# Recognition of 6-carboxy-5,6,7,8-tetrahydropterin synthase by a nanobody

The target, bacterial 6-carboxy-5,6,7,8-tetrahydropterin synthase: MFEIEVELSFSSAHYLRGYKGKCESLHGHNWRVKATVSGKELNKEGLLLDFKELKERLRNVLEELDHKNLNEISYFKKVNPTSENIAKFIFDKLKREIIKGKLKKITVWESDNSSASYYEE

The starting nanobody: QVKLEESGGGSVQAGGSLRLSCAASGHTFSDYAMGWFRQVPGKEREGVARIFVGFNVAWYADSVRDRFTISQDNAKNTVYLQMNSLKLEDTAIYYCTLGDFEKGGGAEDYEVWGQGTQVTVSS

Predicted starting complex, target first:
Amino acid sequence: MFEIEVELSFSSAHYLRGYKGKCESLHGHNWRVKATVSGKELNKEGLLLDFKELKERLRNVLEELDHKNLNEISYFKKVNPTSENIAKFIFDKLKREIIKGKLKKITVWESDNSSASYYEE
Amino acid sequence: QVKLEESGGGSVQAGGSLRLSCAASGHTFSDYAMGWFRQVPGKEREGVARIFVGFNVAWYADSVRDRFTISQDNAKNTVYLQMNSLKLEDTAIYYCTLGDFEKGGGAEDYEVWGQGTQVTVSS
């Protein structure tokens, strides 16, 4: 079983409804996003999936979030834009874009030392 | 060192308009917010409006929503506060501020402050 990973970032503003504290007020983050793809088969060049291709597909998903107020995005009107829900949103969108291998996990860092992940077995 | 140059204050009759300007100079880090707090003598400073620079995402206090508009000109490192339908209650010293966009919206979260501009609304 092979795995490849790519990492990109995006910046956006959000607030958490019903949460007491600083996260209750609109504020920004630079989120780092790691996507992990796994698979058993390599192509004839020995690649599971080209890093450039995976990055491009991830970048297209992140453009939906980048430089926006996340609370105004329709998906996040239904759920708080927590790092957990952001990871799931990215996972669900990127999964439809993967043409080889299987999207295993999305990890989102809200800060240098705090992250959330969403994965499917 | 970052400096904030403020302009545009003054006196106006109720129902009138004023536009504040704040230009940032010096080295600034990415990922910052600019905006205004205001203070009536003897009271605590309150947030008025702020914009996430480069995002064109803005926050407004409820007391000024729909009357005030914050905007930016990134080429000039300048933000503007258009204040319409001014009320007696808007009389205050208005301070331009700059801070890290990851912090909350309280006065303690802003590290760079302008000198303040008096806005006076009369009947």

The site comprises the target's strand residues Ser11 to Ala13 and His27 to Asn30, and loop residues Glu24 to Leu26 and His67 to Asn69. The nanobody meets it mainly through CDR2 and CDR3. Both chains are numbered sequentially, without an antibody numbering scheme.

All structures and binding outcomes here are computed, and none has been checked by experiment. Each candidate is built from the current lead, initially the starting nanobody, and its mutations are kept only if it outperforms that lead. Mutations always refer to the binder.

## 1. F52Y/F101I/E102G

Phe52 in CDR2 rests against the target's Ala13, Leu26 and His27. In CDR3, Phe101 lies along target Gly28, His29 and Asn30, with a backbone-to-backbone hydrogen bond to Gly28, and Glu102 touches His29.

The candidate is a poorer predicted binder, and its position on the target is uncertain. Isoleucine may cover the strand less well than a flat ring, but any of the mutations could be responsible.

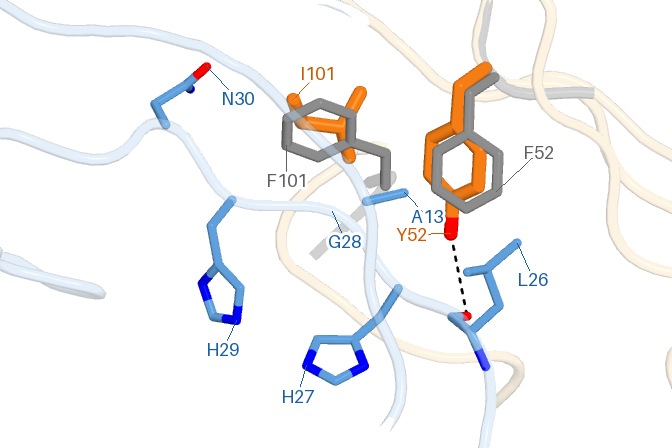
F52Y and F101I are shown near Ala13 and Leu26 to Asn30, with old side chains gray, new ones orange and target residues blue. Each close-up shows one of several predicted models, with close polar atoms joined by dashes; the text follows the consensus of the predictions, so the two can differ.

## 2. R50V/F52L/V57Q

Within CDR2, Arg50 hydrogen-bonds to the backbone of target Leu26, Phe52 contacts Ala13, Leu26 and His27, and Val57 leans on Lys68 and Asn69.

These mutations are expected to reduce affinity sharply, and no reliable binding geometry emerges. Valine cannot supply arginine's hydrogen bond, and the changes at 52 and 57 may also loosen the nonpolar contacts.

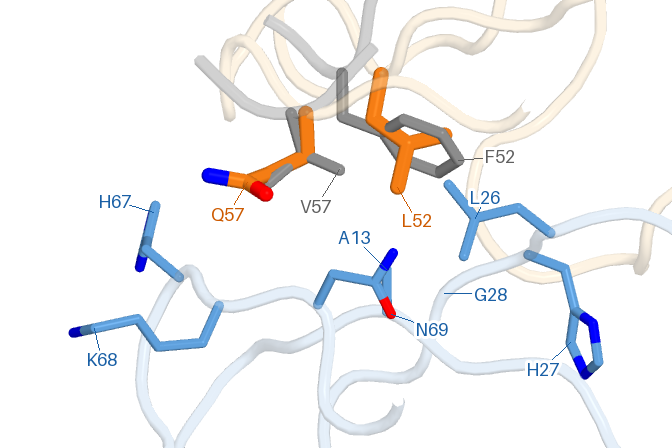
F52L and V57Q are shown with target Ala13, Leu26 to Gly28 and His67 to Asn69.

## 3. V57I/E102D/G105A

Val57 meets the target's Lys68 and Asn69, Glu102 meets His29, and Gly105 in CDR3 grazes Ser25.

The result is a poorer predicted binder. Ile57 and Asp102 keep their predecessors' partners, while Ala105 brushes Leu26 as well as Ser25. Such similar contacts do not explain the decline.

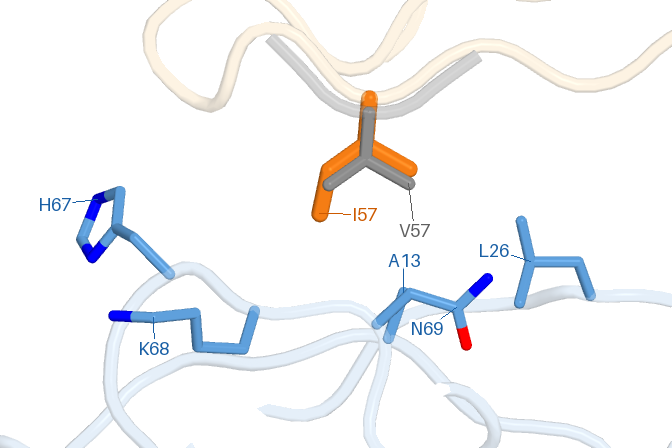
V57I is shown with target Ala13, Leu26 and His67 to Asn69.

## 4. R50Q/F55D/F101L

Arg50 bonds to the backbone of target Leu26, Phe55 in CDR2 covers Ser11, Ser12 and His67, and Phe101 follows Gly28 to Asn30.

A much poorer predicted binder results, with no dependable placement. Both rings probably provide broad contact that is hard to replace, and aspartate would be costly to shield from water. The shorter glutamine may also fail to reach Leu26.

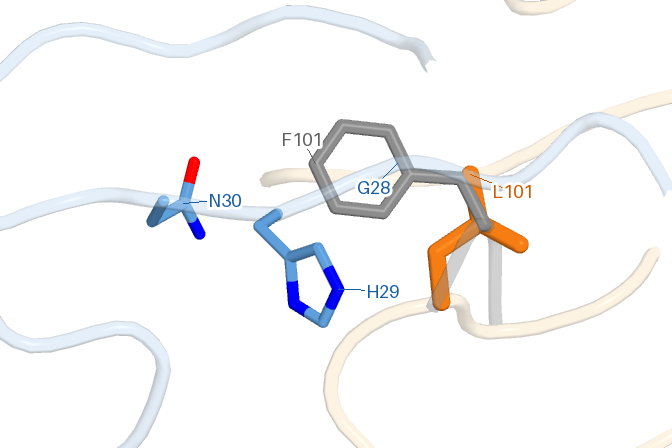
F101L is shown by target Gly28 to Asn30, with the variant superimposed on the current lead's pose.

## 5. F52I/G104R/G105A

Phe52 spans the target's Ala13, Leu26 and His27. In CDR3, Gly104 and Gly105 only skim Lys22 and Ser25, respectively.

The combination is expected to reduce affinity. Arg104 forms a salt bridge with target Glu24 and both touches and hydrogen-bonds to His27. Ala105 and binder Trp59 settle against Ser25, and Val57 reaches Leu26. Ile52, however, retains only Leu26, so the lost ring may outweigh these gains.

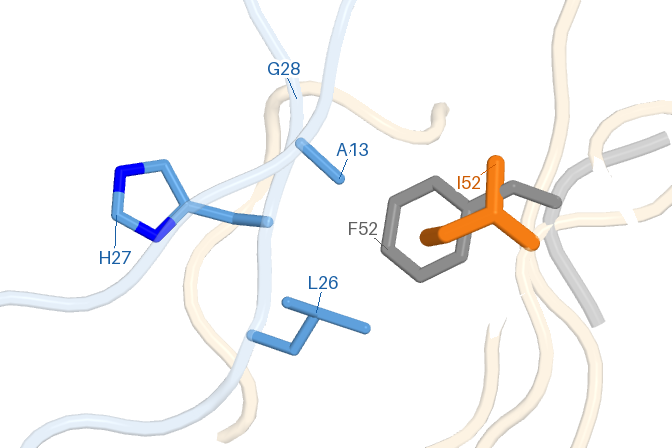
F52I is shown with target Ala13 and Leu26 to Gly28.

## 6. D31K/G54N/V57I

Asp31 in CDR1 hydrogen-bonds to the target's Asn30. In CDR2, Gly54 grazes His67 and Val57 contacts Lys68 and Asn69.

This set is expected to enhance affinity and becomes the current lead. Lys31 keeps a hydrogen bond to Asn30 and lies against it and Ser11, Ile57 extends to Ala13, and Asn54 remains marginal. Phe101 gains Ser11 and Glu102 gains Gly28, while Phe55 loses Ser12. Longer side chains plausibly fill out the interface, though V57I also appeared in candidate 3 and cannot be credited alone.

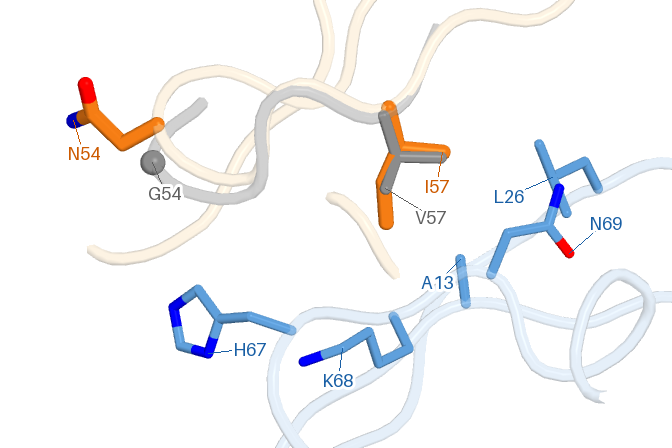
V57I and G54N are shown with target Ala13, Leu26 and His67 to Asn69.

## 7. F52M/E108P

In the current lead, Phe52 contacts the target's Leu26 and His27, and Glu108 in CDR3 has only glancing contact with Lys22.

The pair gives a poorer predicted binder. Met52 touches Ala13, Leu26 and His27, but Pro108 has no lasting partner. Binder Lys31 and Phe101 lose Ser11, and Glu102 loses Gly28. A flexible methionine may seat the nanobody less firmly than a ring, or proline may distort CDR3.

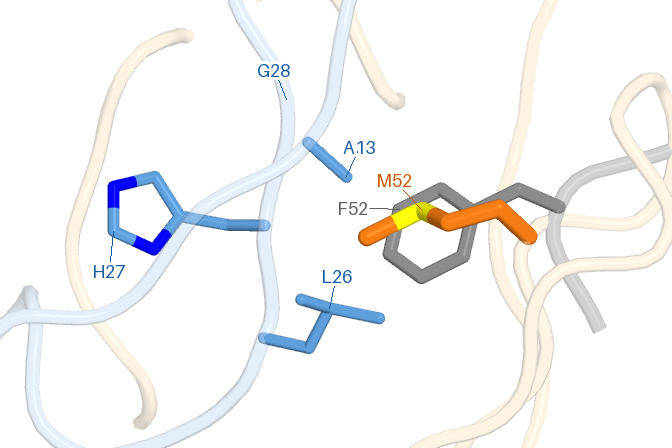
F52M is shown with target Ala13 and Leu26 to Gly28.

## 8. F55Y/K103S/D109Y

Phe55 rests on the target's Ser11 and His67. In CDR3, Lys103 brushes Leu26 and His27, and Asp109 lies against Lys22.

Together the mutations are expected to reduce affinity. Both tyrosines keep the old partners, and Ser103 stays peripheral. Phe101 exchanges Asn30 for Ser12, and Glu102 loses Gly28. Tyr55 adds a hydroxyl without gaining a hydrogen bond, and Tyr109 gives up a charge complementary to Lys22. Either could contribute.

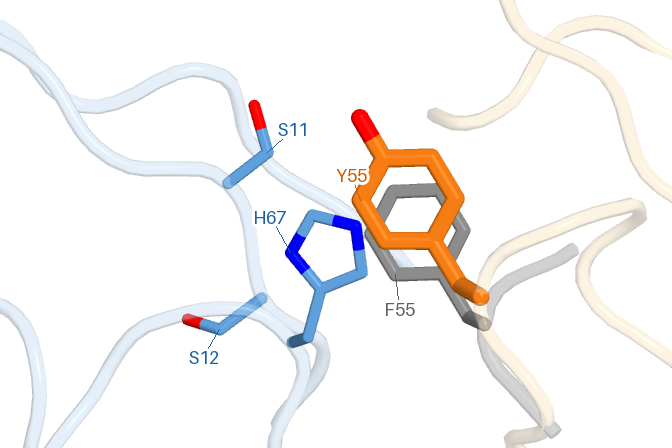
F55Y is shown with target Ser11, Ser12 and His67.

## 9. A58Y/F101T/E102Y

Ala58 in CDR2 skims the target's Leu26. Phe101 covers Ser11 and Gly28 to Asn30, its backbone bonded to Gly28, which Glu102 also touches.

This is a far poorer predicted binder, and the complex cannot be modelled with confidence. Threonine retains the backbone groups but offers much less surface, so it may hold them in place poorly. The bulky tyrosines could also interfere.

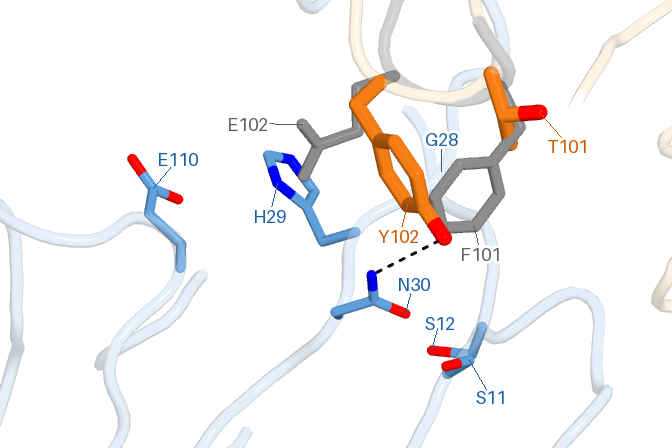
F101T and E102Y are shown with target Ser11, Ser12, Gly28 to Asn30 and Glu110.

## 10. E102R/K103A/G104R

Glu102 contacts the target's Gly28. Lys103 grazes Leu26 and His27, and Gly104 lightly meets Lys22, Ser25 and His27.

The candidate is a better predicted binder and takes over as the current lead. Arg104 pairs with Glu24 in a salt bridge and lies against His27, hydrogen-bonding to it. Arg102 keeps Gly28, Ala103 remains marginal, and binder Arg50 gains a hydrogen bond to Ser25. Arginine's reach and charge appear to suit this loop. It makes the same contacts in candidate 5, however, so any benefit seems to depend on the accompanying residues.

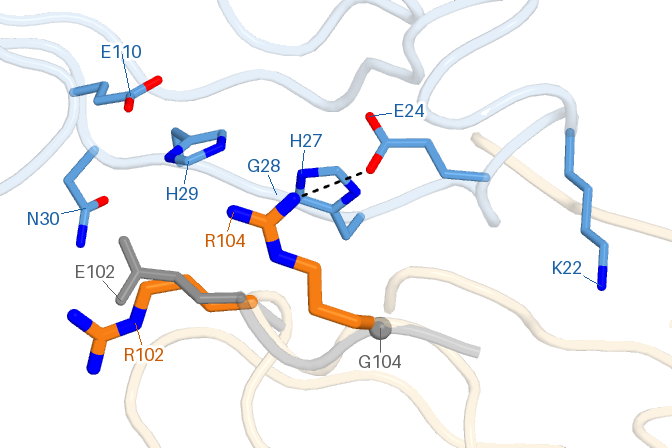
E102R and G104R are shown with target Lys22, Glu24, His27 to Asn30 and Glu110.

## 11. I57Q/A103H/R104N

Ile57 sits against the target's Lys68 and Asn69, Ala103 brushes Leu26 and His27, and Arg104 engages Glu24 and His27.

A large reduction in affinity is expected, and the binding mode is unresolved. Asparagine is short and neutral, so it cannot reproduce the salt bridge. As in candidate 2, glutamine at 57 may be a poor substitute for a branched hydrocarbon.

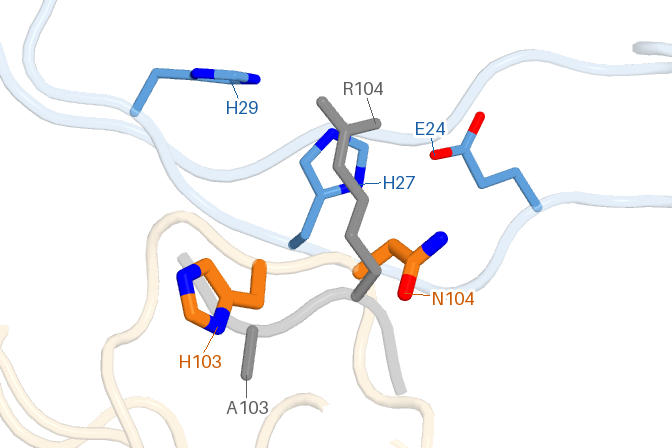
R104N and A103H are shown with target Glu24, His27 and His29.

## 12. F52Y/N54S/F55Y

Phe52 contacts the target's Ala13, Leu26 and His27, Asn54 grazes His67, and Phe55 covers Ser11 and His67.

These modest substitutions yield a much poorer predicted binder. Tyr52 hydrogen-bonds to the Leu26 backbone but loses Ala13, while Ser54 and Tyr55 keep the old partners. Binder Lys31 trades its nonpolar contact with Ser11 for hydrogen bonds to Ser11 and Asn30, and Arg102 loses Gly28. The new bonds may not repay the cost of taking hydroxyls out of water and disturbing the fit.

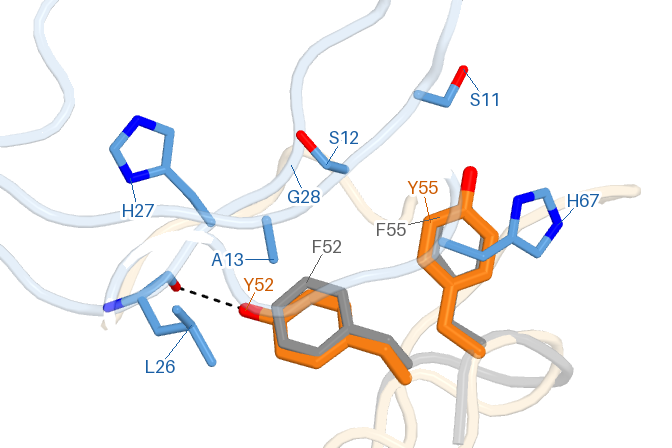
F52Y and F55Y are shown with target Ser11 to Ala13, Leu26 to Gly28 and His67.

## 13. A33V/Y110F

Neither Ala33 in CDR1 nor Tyr110 in CDR3 is in sustained contact with the target.

The pair is expected to enhance affinity and is carried into the current lead. Val33 and Phe110 also make no lasting contact, and Arg102 loses its hold on Gly28. The contacts do not account for the gain, though better support for the loops within the nanobody is possible.

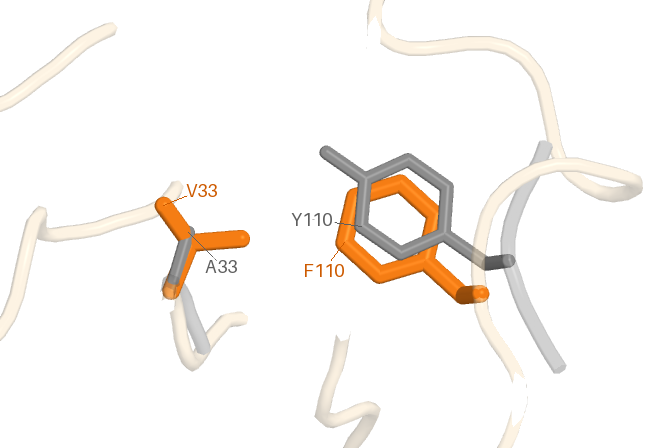
A33V and Y110F are shown, with no target residue near enough to appear.

## 14. K31D/R50F/F52Y

Lys31 touches the target's Ser11, Arg50 hydrogen-bonds to Ser25 and the Leu26 backbone, and Phe52 spans Ala13, Leu26 and His27.

The mutations are expected to reduce affinity greatly. Phe50 finds no steady partner, and Tyr52 again bonds to the Leu26 backbone while losing Ala13. Asp31 hydrogen-bonds to His67 and Phe55 regains Ser12, but binder Arg104 loses its salt bridge to Glu24. A weakened polar grip on the Glu24 to Leu26 loop is a likely cause.

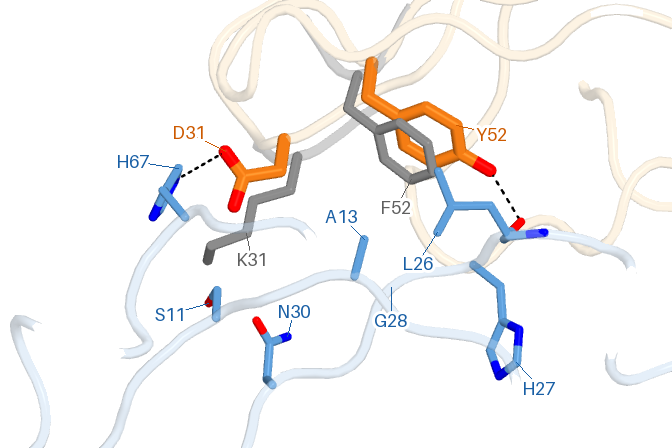
F52Y and K31D are shown with target Ser11, Ala13, Leu26 to Gly28, Asn30 and His67.

## 15. R50H/F52R/A58L

Arg50 bonds to the target's Ser25 and Leu26, Phe52 rests on Ala13, Leu26 and His27, and Ala58 skims Leu26.

The outcome is a far poorer predicted binder, with no trustworthy orientation. Histidine lacks arginine's reach, and Arg52 would bring a charge to a largely nonpolar patch. Both probably hurt, while the effect of Leu58 is unknown.

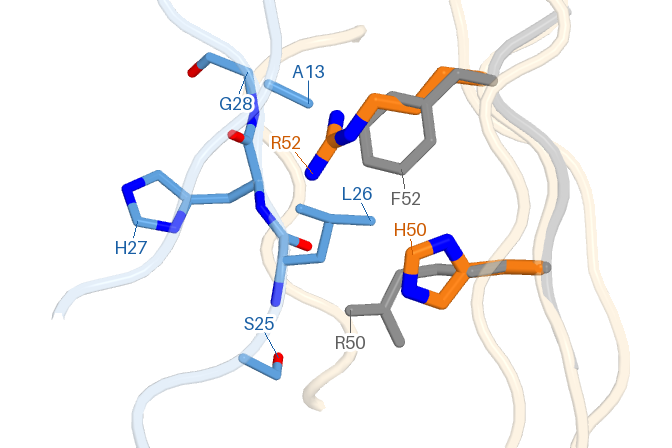
F52R and R50H are shown near target Ala13 and Ser25 to Gly28, with the variant overlaid on the current lead's pose.

## 16. N54G/D100P/R102S

Asn54 grazes the target's His67, Asp100 in CDR3 has no steady partner, and Arg102 brushes His27 and Gly28.

This combination is expected to reduce affinity. The new residues are equally peripheral, but binder Phe101 loses Asn30 while Ile57 gains Ala13. Proline restricts the backbone and may shift the adjacent Phe101.

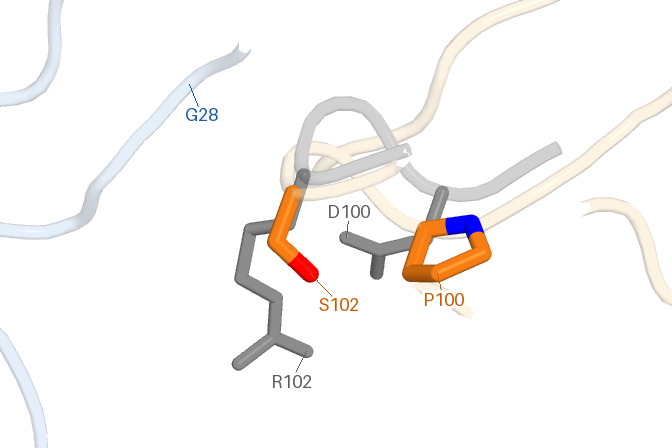
R102S and D100P are shown with target Gly28.

## 17. I57L/F101T/R104Y

Ile57 contacts the target's Lys68 and Asn69, and Phe101 covers Ser11 and Gly28 to Asn30. Arg104 holds Glu24 and His27, and also makes a backbone hydrogen bond with Ser25.

The candidate is a much poorer predicted binder whose docking remains uncertain. Losing both the ring at 101 and the charge at 104 probably undermines CDR3, and any effect of leucine's different branching cannot be separated.

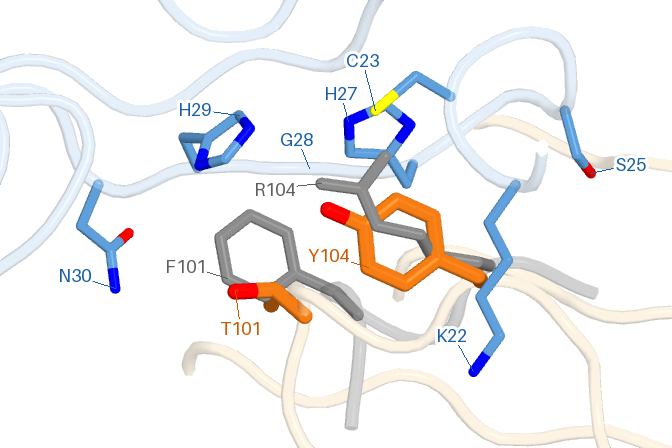
R104Y and F101T are shown with target Lys22, Cys23, Ser25 and His27 to Asn30.

## What the target asks of a binder

The best design is candidate 13, carrying D31K/A33V/G54N/V57I/E102R/K103A/G104R/Y110F. It is a far better predicted binder than the starting nanobody, with a confidently modelled interface.

Its sequence: QVKLEESGGGSVQAGGSLRLSCAASGHTFSKYVMGWFRQVPGKEREGVARIFVNFNIAWYADSVRDRFTISQDNAKNTVYLQMNSLKLEDTAIYYCTLGDFRARGGAEDFEVWGQGTQVTVSS

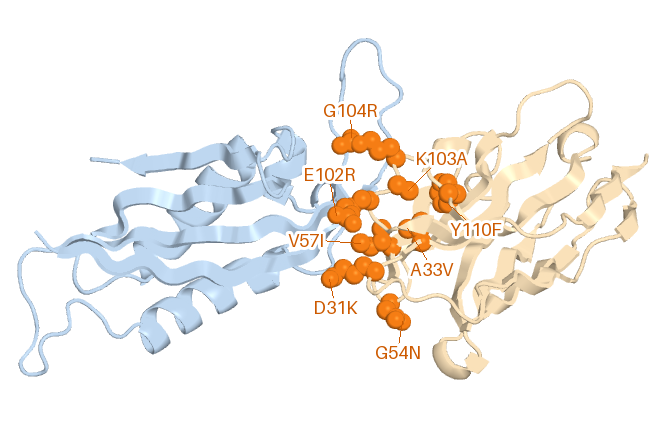
The final complex is shown with the target pale blue, the binder pale orange and side chains that differ from the start as orange spheres.

The predictions favor a nonpolar core. Binder Phe52 covers the target's Ala13, Leu26 and His27, with Trp59 also on Leu26 and Phe55 on Ser11 and His67. Phe101 lies across Ser11 and Gly28 to Asn30, its backbone bonded to Gly28. A branched side chain at 57, isoleucine in the best design, meets Lys68 and Asn69.

Beside this core they favor long, positively charged side chains. Arg50 hydrogen-bonds to the target's Ser25 and Leu26, Arg104 engages Glu24, Ser25 and His27, and Lys31 rests on Ser11. Val33 and Phe110 appear to help indirectly, as a pair.

The predictions argue against replacing Arg50, Phe52, Phe55 or Phe101, even with tyrosine at 52 or 55. They also disfavor glutamine at 57, giving up Arg104, and the prolines tried in CDR3. Because mutations always came in groups, these preferences are inferences, strongest where varied substitutions repeatedly accompany poorer predicted binding.